The target is 2-dehydro-3-deoxy-D-gluconate 5-dehydrogenase from Alphaproteobacteria.

Target sequence: MTYPAFDLTGKTALVTGGNSGIGLGMAEALARADADICIWGTNEQKNSLASEKLTRHGIKVLALQCDVAVETAVEDAFAKTLDALGQVDAWFCQCRCRRVGQVLR

Starting nanobody (VHH), numbered sequentially along the chain: QVQLVESGGGLVQAGGSLRLSCAASGFTISNAPSHWYRQAPGKEREWVAAIRPGGGSTHYADSVKGRFTISRDNAKNTVYLQMNSLKPEDTAVYYCNVFENHPYYYGTSYWGQGTQVTVSS

Predicted complex (target, then binder):
């Protein structure tokens, strides 16, 4: 049984922590629905690999290095996201907790 | 260097038609997601239409469906927006956006300078 296509063309989603794990899975699902994607992550290597996977869907992909614990970094990354992608329609916040108990907001 | 040059804007009466062009140089647009956006005075920029890479499908905002058509001519490296049955609420600066995705690098967004479309009643 097939589902009707879920079409998010013209929508832009921002996924924090979208360079790996659950965040990347979410970003890929949104990209399959043709949403444009911005991911924020601290690891540039993971950002690059995630971007390569996401671009296969033929949508706009922006990956930015951003530590979401730093307010000025967040403000700068959001401005860059808006400038590059034109709009942000949904923001998916993926807080990444370290194994040693640190909590990213 | 990459340049996008929009043209084809102007003043038109309600019910009229215009064709916008976005000519790209320094970059081959056939594999690039391409979009038109518009911004009316005092309003946020809004998405209008998209064309996917390759022989790509076209998509439209509800406010323009059935009236506007996005297309791409790969030989001319140009994206078009055919605008029919224009209404005064279509008055805006129209921007072409072409996005260059890169393997292993962050993507690069290119915007044109904008072309004014004014629809008089």
């Amino acid at each position: 049984m097939t589902y009707p296509a879920f079409d998010l063309t013209g929508k832009t989603a921002l996924v924090t922590g979208g360079n790996s794990g659950i965040g990347l899975g979410m970003a890929e699902a949104l990209a399959r629905a043709d949403a444009d994607i911005c991911i924020w992550g601290t690891n540039e290597q993971k950002n690059s690999l995630a971007s390569e996977k996401l671009t296969r869907h033929g949508i706009k992909v922006l990956a930015l290095q951003c530590d979401v614990a730093v307010e000025t970094a967040v403000e700068d990354a959001f401005a860059k996201t808006l400038d590059a992608l034109g709009q942000v329609d949904a923001w998916f916040c993926q807080c990444r907790c370290r194994r040693v108990g640190q909590v990213l907001r | 260097q990459v340049q996008l040059v929009e043209s084809g804007g102007g003043l038109v009466q309600a019910g009229g038609s215009l064709r916008l062009s976005c000519a790209a140089s320094g970059f081959t647009i056939s594999n690039a997601p391409s979009h038109w956006y518009r911004q009316a005075p005092g309003k946020e920029r809004e998405w209008v239409a998209a064309i996917r890479p390759g022989g790509g499908s076209t998509h439209y905002a509800d406010s323009v469906k059935g009236r506007f058509t996005i297309s791409r001519d790969n030989a001319k490296n140009t994206v078009y927006l055919q605008m029919n049955s224009l209404k005064p609420e279509d008055t805006a600066v129209y921007y072409c956006n072409v996005f260059e995705n890169h393997p292993y690098y962050y993507g690069t967004s290119y915007w044109g300078q904008g072309t004014q479309v004014t629809v008089s009643s």

All structures and binding effects described here are computed rather than measured, and the predictions may be mistaken.

Round 1 makes three edits to the binder, Pro33Leu in CDR1 and Asn97Trp and Tyr104Asn in CDR3, and predicted binding is far weaker. In the starting design, Pro33 rests against target Ile59 and Lys60, Asn97 hydrogen-bonds to that same lysine, and the backbone of Tyr104 bonds to target Ser48. The variant cannot be placed reliably on the target. A bulky tryptophan could crowd the lysine while depriving it of a polar partner, but any of the edits may be responsible. The starting design remains the parent, the best design so far and the one on which new edits are made.

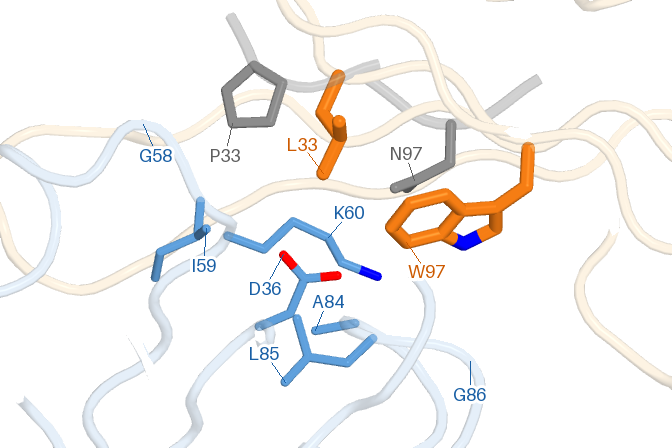
Pro33Leu and Asn97Trp, with old side chains in gray, new ones in orange and target residues, including Ile59, Lys60 and Leu85, in blue. Here and below, any dashes link polar atoms that lie close in one sampled model; the text follows the consensus of the predictions, so the two can differ.

Round 2 tries Pro33Asp alone, which greatly weakens predicted binding. No dependable model of the complex emerges. Proline offers a nonpolar ring to target Ile59 and Lys60, whereas aspartate brings a charge that is costly to shield from water. The nearby lysine apparently does not repay that cost.

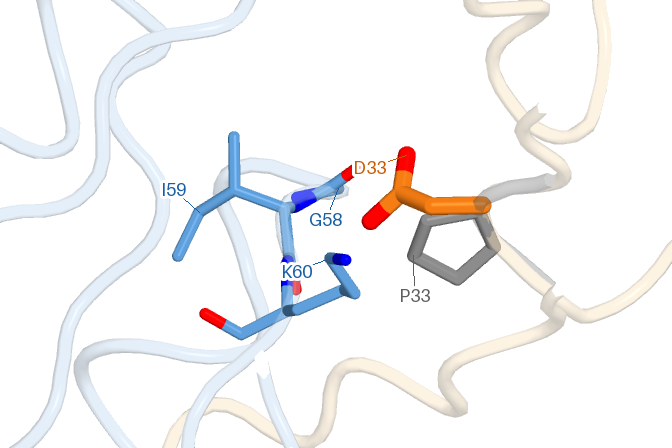
Pro33Asp, overlaid on the parent's pose, beside target Gly58, Ile59 and Lys60.

In round 3, the CDR3 edits Asn101Phe and His102Phe leave predicted binding much weaker. The parent's Asn101 lies against target Thr55 and hydrogen-bonds to the backbone of Ile59 and Val61, while His102 only grazes target Ser51. Phenylalanine has no amide with which to make such bonds, so the loss of Asn101 is the likelier cause, although the edits are not separated and the variant's binding geometry is uncertain.

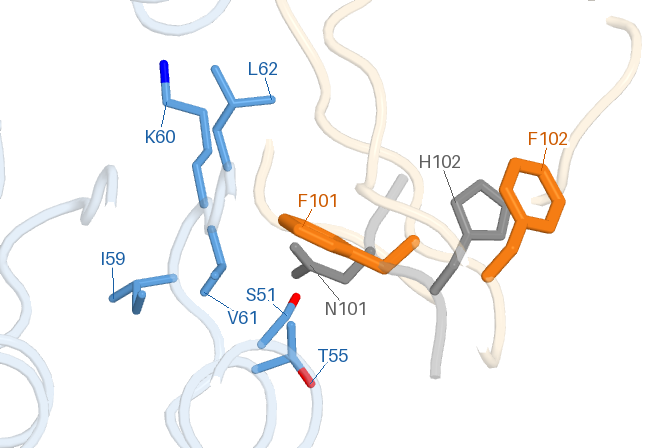
Asn101Phe and His102Phe, overlaid on the parent's pose, near target Ser51, Thr55, Ile59 and Val61.

Round 4 introduces Pro103Gly in CDR3, and predicted binding is essentially unchanged. The proline brushes target Glu52, and the glycine makes similarly faint contact with Ser48, Glu52 and Thr55. In this parent, the ring seems to contribute little through either packing or stiffness. The edit is not kept.

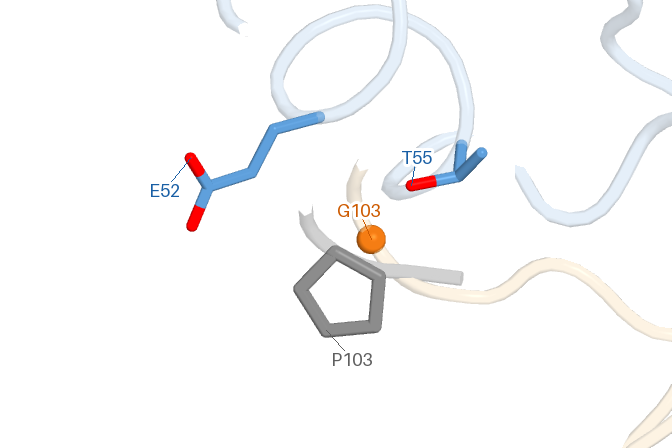
Pro103Gly beside target Glu52 and Thr55.

With Tyr105Asp in round 5, predicted binding is stronger. This CDR3 tyrosine only skims target Ser48 and Ser51, and the aspartate just reaches Ser51, so their own contacts do not explain the gain. Nearby, however, binder Pro103 now packs against target Glu52. Replacing a large, little-used ring may let the loop settle closer to the target helix. Asp105 becomes part of the parent.

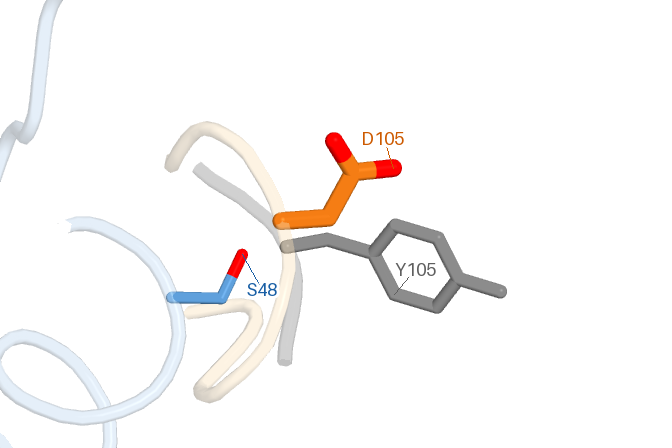
Tyr105Asp beside target Ser48.

Round 6 pairs Pro103Ile with Tyr104Phe, giving weaker predicted binding. In the new parent, both residues pack against target Glu52; the backbone of Pro103 also bonds to target Ser51 and Glu52, and Tyr104 meets target Ser48 through packing and a backbone bond. Ile103 keeps the Glu52 packing, but Phe104 hardly reaches the helix and the hydrogen bonds disappear. Since those bonds involve the binder's main chain, the side-chain changes probably act by shifting the loop. Neither edit is retained.

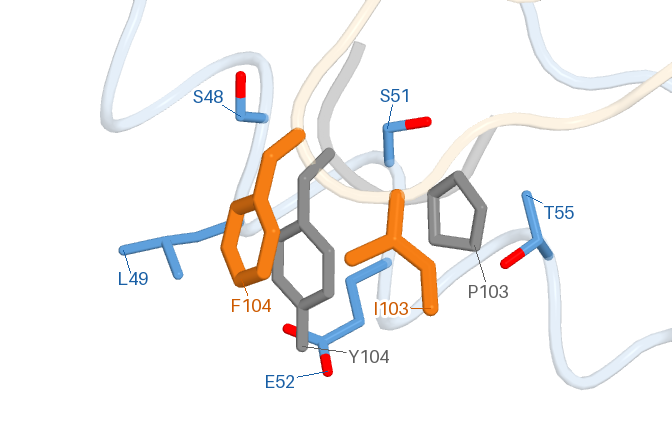
Pro103Ile and Tyr104Phe with target Ser48, Leu49, Ser51, Glu52 and Thr55.

Round 7 combines Phe99Leu and Pro103Arg, and predicted binding falls sharply. Phe99 in CDR3 spans target Lys60, Val61 and Leu85, while Pro103 sits against target Glu52. Leucine offers less surface than the aromatic ring, and arginine, though opposite in charge to the glutamate, gives up proline's restraint on the loop. With no trustworthy placement of the variant, either explanation remains possible.

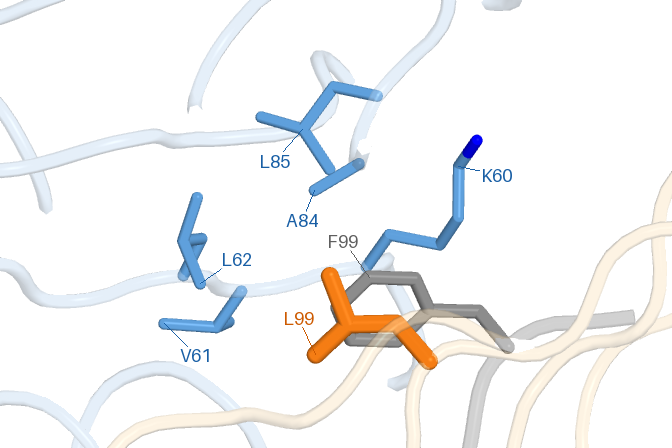
Phe99Leu among target Lys60, Val61, Leu62, Ala84 and Leu85.

The single edit of round 8, Ser109Tyr near the end of CDR3, makes predicted binding far weaker. The serine nestles against target Ala84 and hydrogen-bonds to its backbone. Tyrosine carries its hydroxyl much farther from the main chain, and this parent may be unable to accommodate the ring. The modelled complex is too uncertain to show where it goes.

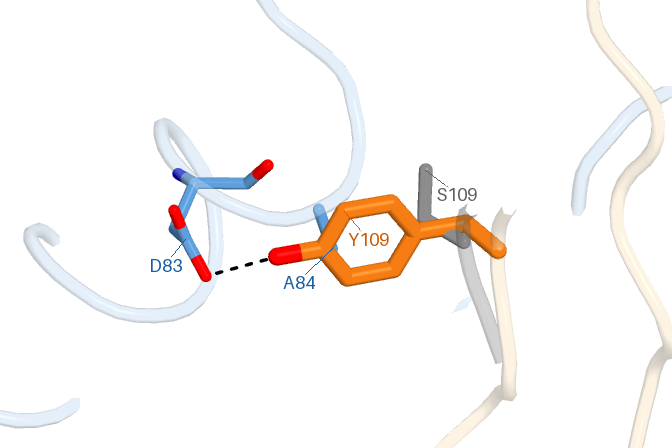
Ser109Tyr beside target Asp83 and Ala84.

Round 9 brings together Pro53Ala and His59Gln in CDR2 and Ser109Thr in CDR3; predicted binding is much weaker. The original residues pack against target Gly58, Thr9 and Ala84, respectively, and the variant has no well-defined bound arrangement. Each substitution is modest, but small disturbances at separate points may add up. None can be singled out, and the round 5 design remains the parent.

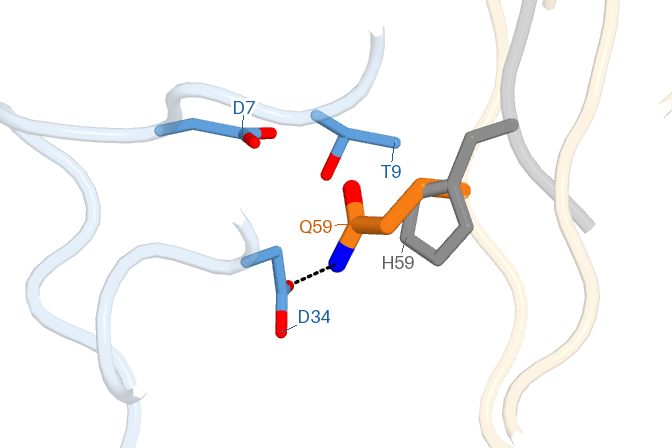
His59Gln with target Asp7, Thr9 and Asp34.

Round 10 applies Pro33Tyr, Arg52Lys and Tyr106Gln, one edit in each CDR, and predicted binding strengthens. Tyr33 preserves the packing on target Ile59 and Lys60, extends it to Gly58 and hydrogen-bonds to the glycine's backbone. A ring tipped with a hydroxyl may suit this loop in a way that the earlier leucine and aspartate cannot. Lys52 keeps arginine's salt bridge to target Asp34 but gives up its contacts with His57 and Gly58. Gln106 lies against target Leu62 and Leu64, where tyrosine met Ala63 and Leu64. Elsewhere, binder Phe99 gains contact with target Ala84, and binder Pro53 leaves Gly58. The individual contributions are unresolved, and all three edits pass into the parent.

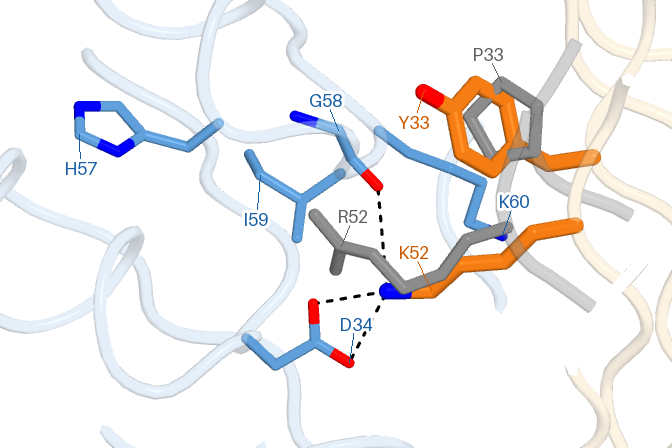
Pro33Tyr and Arg52Lys with target Asp34 and the stretch from His57 to Lys60.

In round 11, Gln106Thr and Ser109Tyr together yield stronger predicted binding. Thr106 exchanges glutamine's leucine contacts for packing on target Ala63 and a hydrogen bond to its backbone, a natural role for a short hydroxyl side chain beside a strand. Tyr109 gives up serine's bond to target Ala84, but covers Asp83 and Ala84 and hydrogen-bonds to Asp83.

The changes spread further. Target Lys60 switches its hydrogen bond from binder Asn97 to His35, binder Phe99 reaches target Leu62, and the Asp105 backbone bonds to target Ser51, while some packing on target Thr9 and Ser48 is lost. The contrast with round 8 suggests that Tyr109 depends on its surroundings, whether Thr106 or the round 10 edits. Both new residues are carried forward.

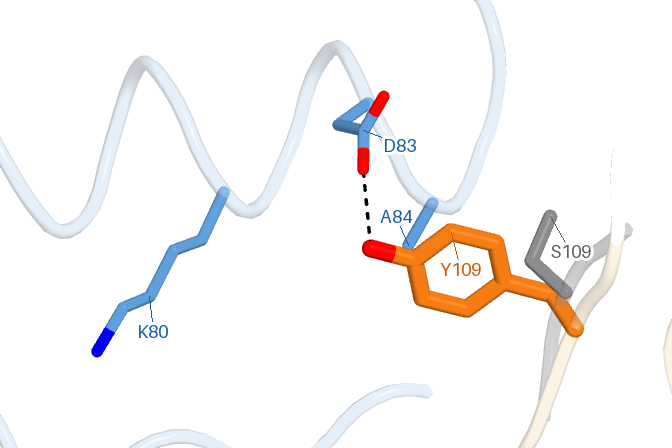
Ser109Tyr with target Lys80, Asp83 and Ala84.

Round 12 tests Phe99Leu with Tyr104Gln, and the result is far weaker predicted binding. By now Phe99 touches target Lys60, Val61, Leu62, Ala84 and Leu85, while Tyr104 lies on target Leu49 and Glu52 and bonds through its backbone to Ser48. Without these rings, no convincing complex is obtained. Both variants containing Leu99 fare poorly, which points to a need for phenylalanine's broad face, although each carries a second edit.

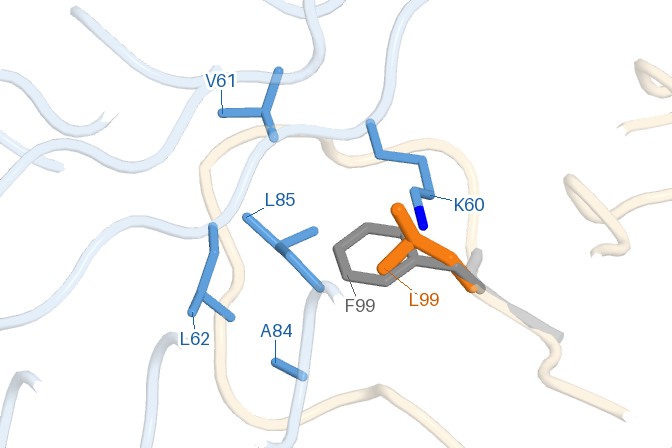
Phe99Leu, overlaid on the parent's pose, among target Lys60, Val61, Leu62, Ala84 and Leu85.

Round 13 makes the reversion Tyr109Ser, and predicted binding drops steeply. Serine recovers its bond to the backbone of target Ala84, but tyrosine's bond and packing with Asp83 are gone. Also lost are the bond from binder His35 to target Lys60 and the packing of binder Phe99 and Pro103 on target Leu62 and Glu52. This single edit shows that Tyr109 matters in this parent, perhaps partly by steadying contacts elsewhere. The tyrosine stays.

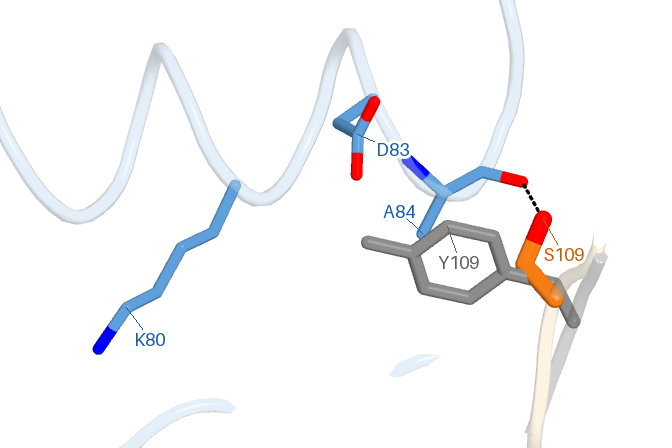
Tyr109Ser beside target Lys80, Asp83 and Ala84.

Lys52Tyr, Asp105Met and Tyr109Ile make up round 14, for which predicted binding is much weaker. In the parent, Lys52 pairs with target Asp34, the Asp105 backbone bonds to target Ser51, and Tyr109 bonds to target Asp83. The edits remove the positive charge at 52 and the hydroxyl at 109, and put a hydrophobic chain at 105. Any of these could hurt, and the variant's contacts cannot be reliably assigned.

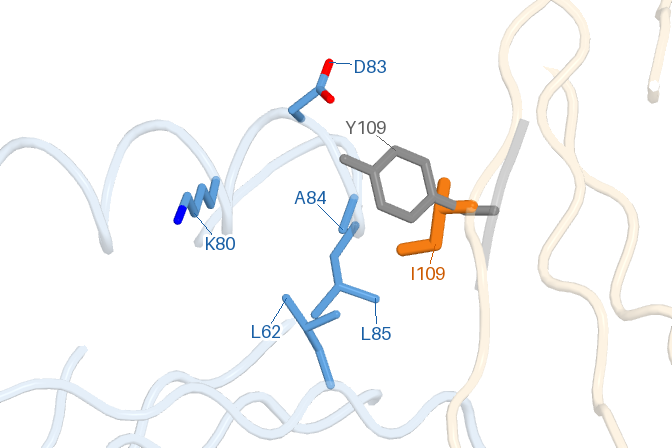
Tyr109Ile, overlaid on the parent's pose, near target Leu62, Lys80, Asp83, Ala84 and Leu85.

Round 15 couples Tyr33Arg with Asp105Leu and greatly weakens predicted binding. Arg33 forms a salt bridge with target Asp34 and still bonds to the Gly58 backbone, but loses tyrosine's packing on Gly58 and Lys60 and its bond to the Ile59 backbone. Leu105 scarcely meets target Ser51, and the backbone bond there is gone. Binder Trp47 and Asn97 regain contacts with target Thr9 and Lys60, yet His35 and Thr106 lose their hydrogen bonds and Phe99 leaves target Leu62. The extra salt bridge apparently cannot offset these scattered losses, and the parent is unchanged.

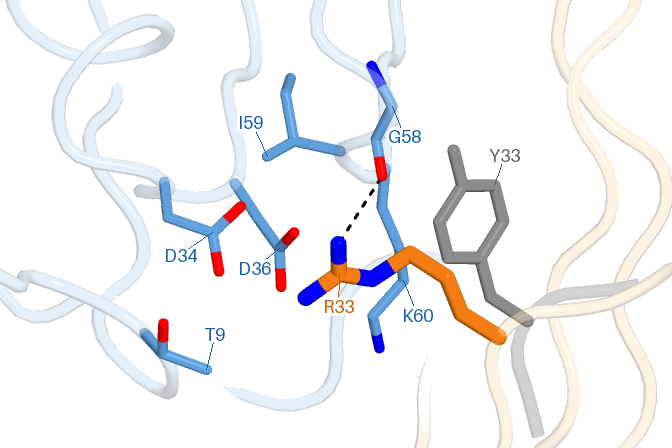
Tyr33Arg with target residues including Asp34, Gly58, Ile59 and Lys60.

Round 16 takes Lys52Tyr by itself, and predicted binding is far weaker. Lysine both pairs with target Asp34 and bonds to the Gly58 backbone, whereas the tyrosine variant finds no clear position on the target. Since arginine and lysine each support the salt bridge, positive charge is probably what this position needs. This edit alone could account for the result of round 14, though that does not show its companions to be harmless.

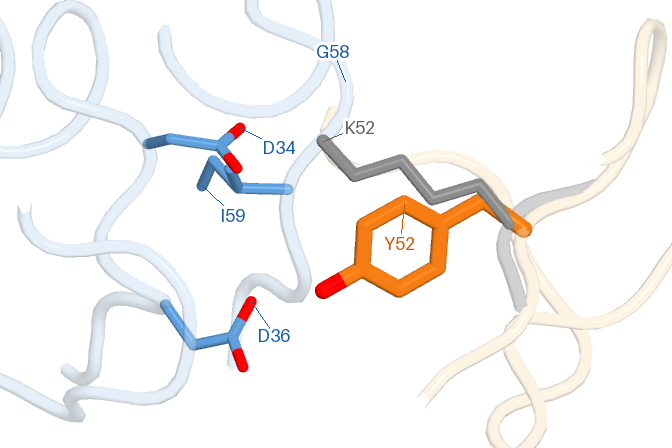
Lys52Tyr, overlaid on the parent's pose, near target Asp34, Asp36, Gly58 and Ile59.

Round 17 joins His35Asp in CDR1 to Tyr109Ser, and predicted binding is stronger. Where histidine packed against target Lys60 and hydrogen-bonded to it, Asp35 forms a salt bridge, and binder Asn97 bonds to the lysine again. Ser109 trades the contacts with target Asp83 for a bond to the Ala84 backbone, and binder Phe99 loses touch with target Leu62. Round 13 supplies the control: Tyr109Ser alone is strongly unfavorable in this same parent, so the gain belongs to His35Asp. A well-placed negative partner for Lys60 seems to outweigh the loss of the tyrosine. Both edits are kept.

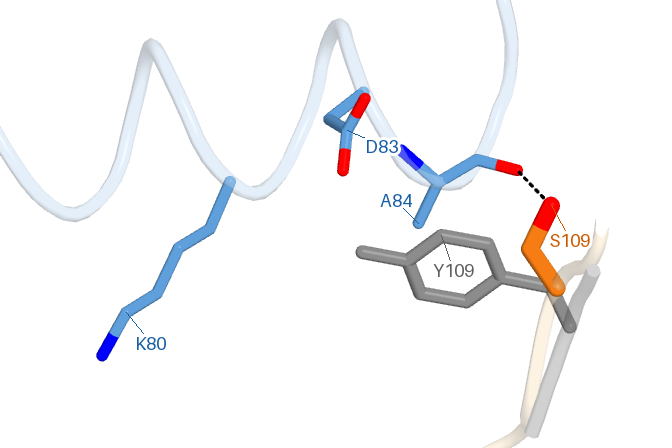
Tyr109Ser with target Lys80, Asp83 and Ala84.

The round 17 design is the best overall, with a confidently modelled interface and far stronger predicted binding than the start. Its net edits are Pro33Tyr, His35Asp, Arg52Lys, Tyr105Asp and Tyr106Thr.

Final sequence: QVQLVESGGGLVQAGGSLRLSCAASGFTISNAYSDWYRQAPGKEREWVAAIKPGGGSTHYADSVKGRFTISRDNAKNTVYLQMNSLKPEDTAVYYCNVFENHPYDTGTSYWGQGTQVTVSS

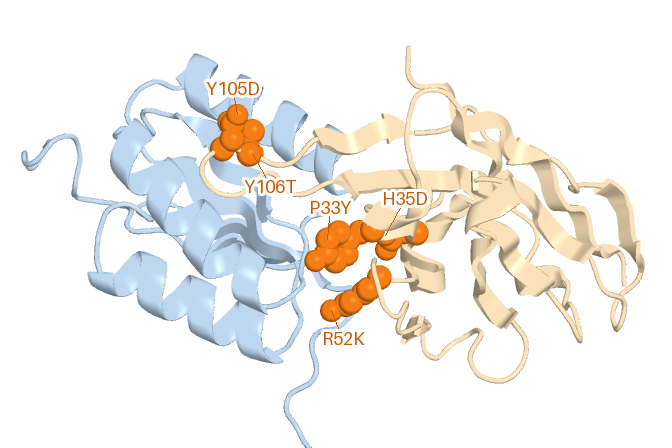
The whole final complex, with the target in pale blue, the binder in pale orange and side chains that differ from the start as orange spheres.

Against this target, the predictions favor complementary charges in specific places: aspartate at binder position 35 for target Lys60, supported by Asn97, and a positive side chain at 52 for target Asp34. They also favor aromatic packing, with Tyr33 on the target's Gly58 to Lys60 loop and probably Phe99 between target Val61 and Leu85. Small polar side chains suit the target's accessible backbone, with Asn101 bonding to target Ile59 and Val61, and Thr106 to target Ala63. Pro103 and Tyr104 rest on the target helix around Glu52, and aspartate is preferred to tyrosine at 105. The binder's framework residues Tyr37, Arg45 and Trp111 engage the target from Leu82 to Gly86, and Trp47 covers target Thr9 and Gly10, although no edit tests their importance.

The predictions disfavor aspartate at 33 and an uncharged tyrosine at 52. On the less direct evidence of combined edits, they also discourage shrinking Phe99, replacing Asn101 with a ring, substituting Tyr104 and putting hydrophobic chains at 105. Position 109 can hold serine or tyrosine, but the preference reverses between parents, so it is best chosen together with the rest of the interface.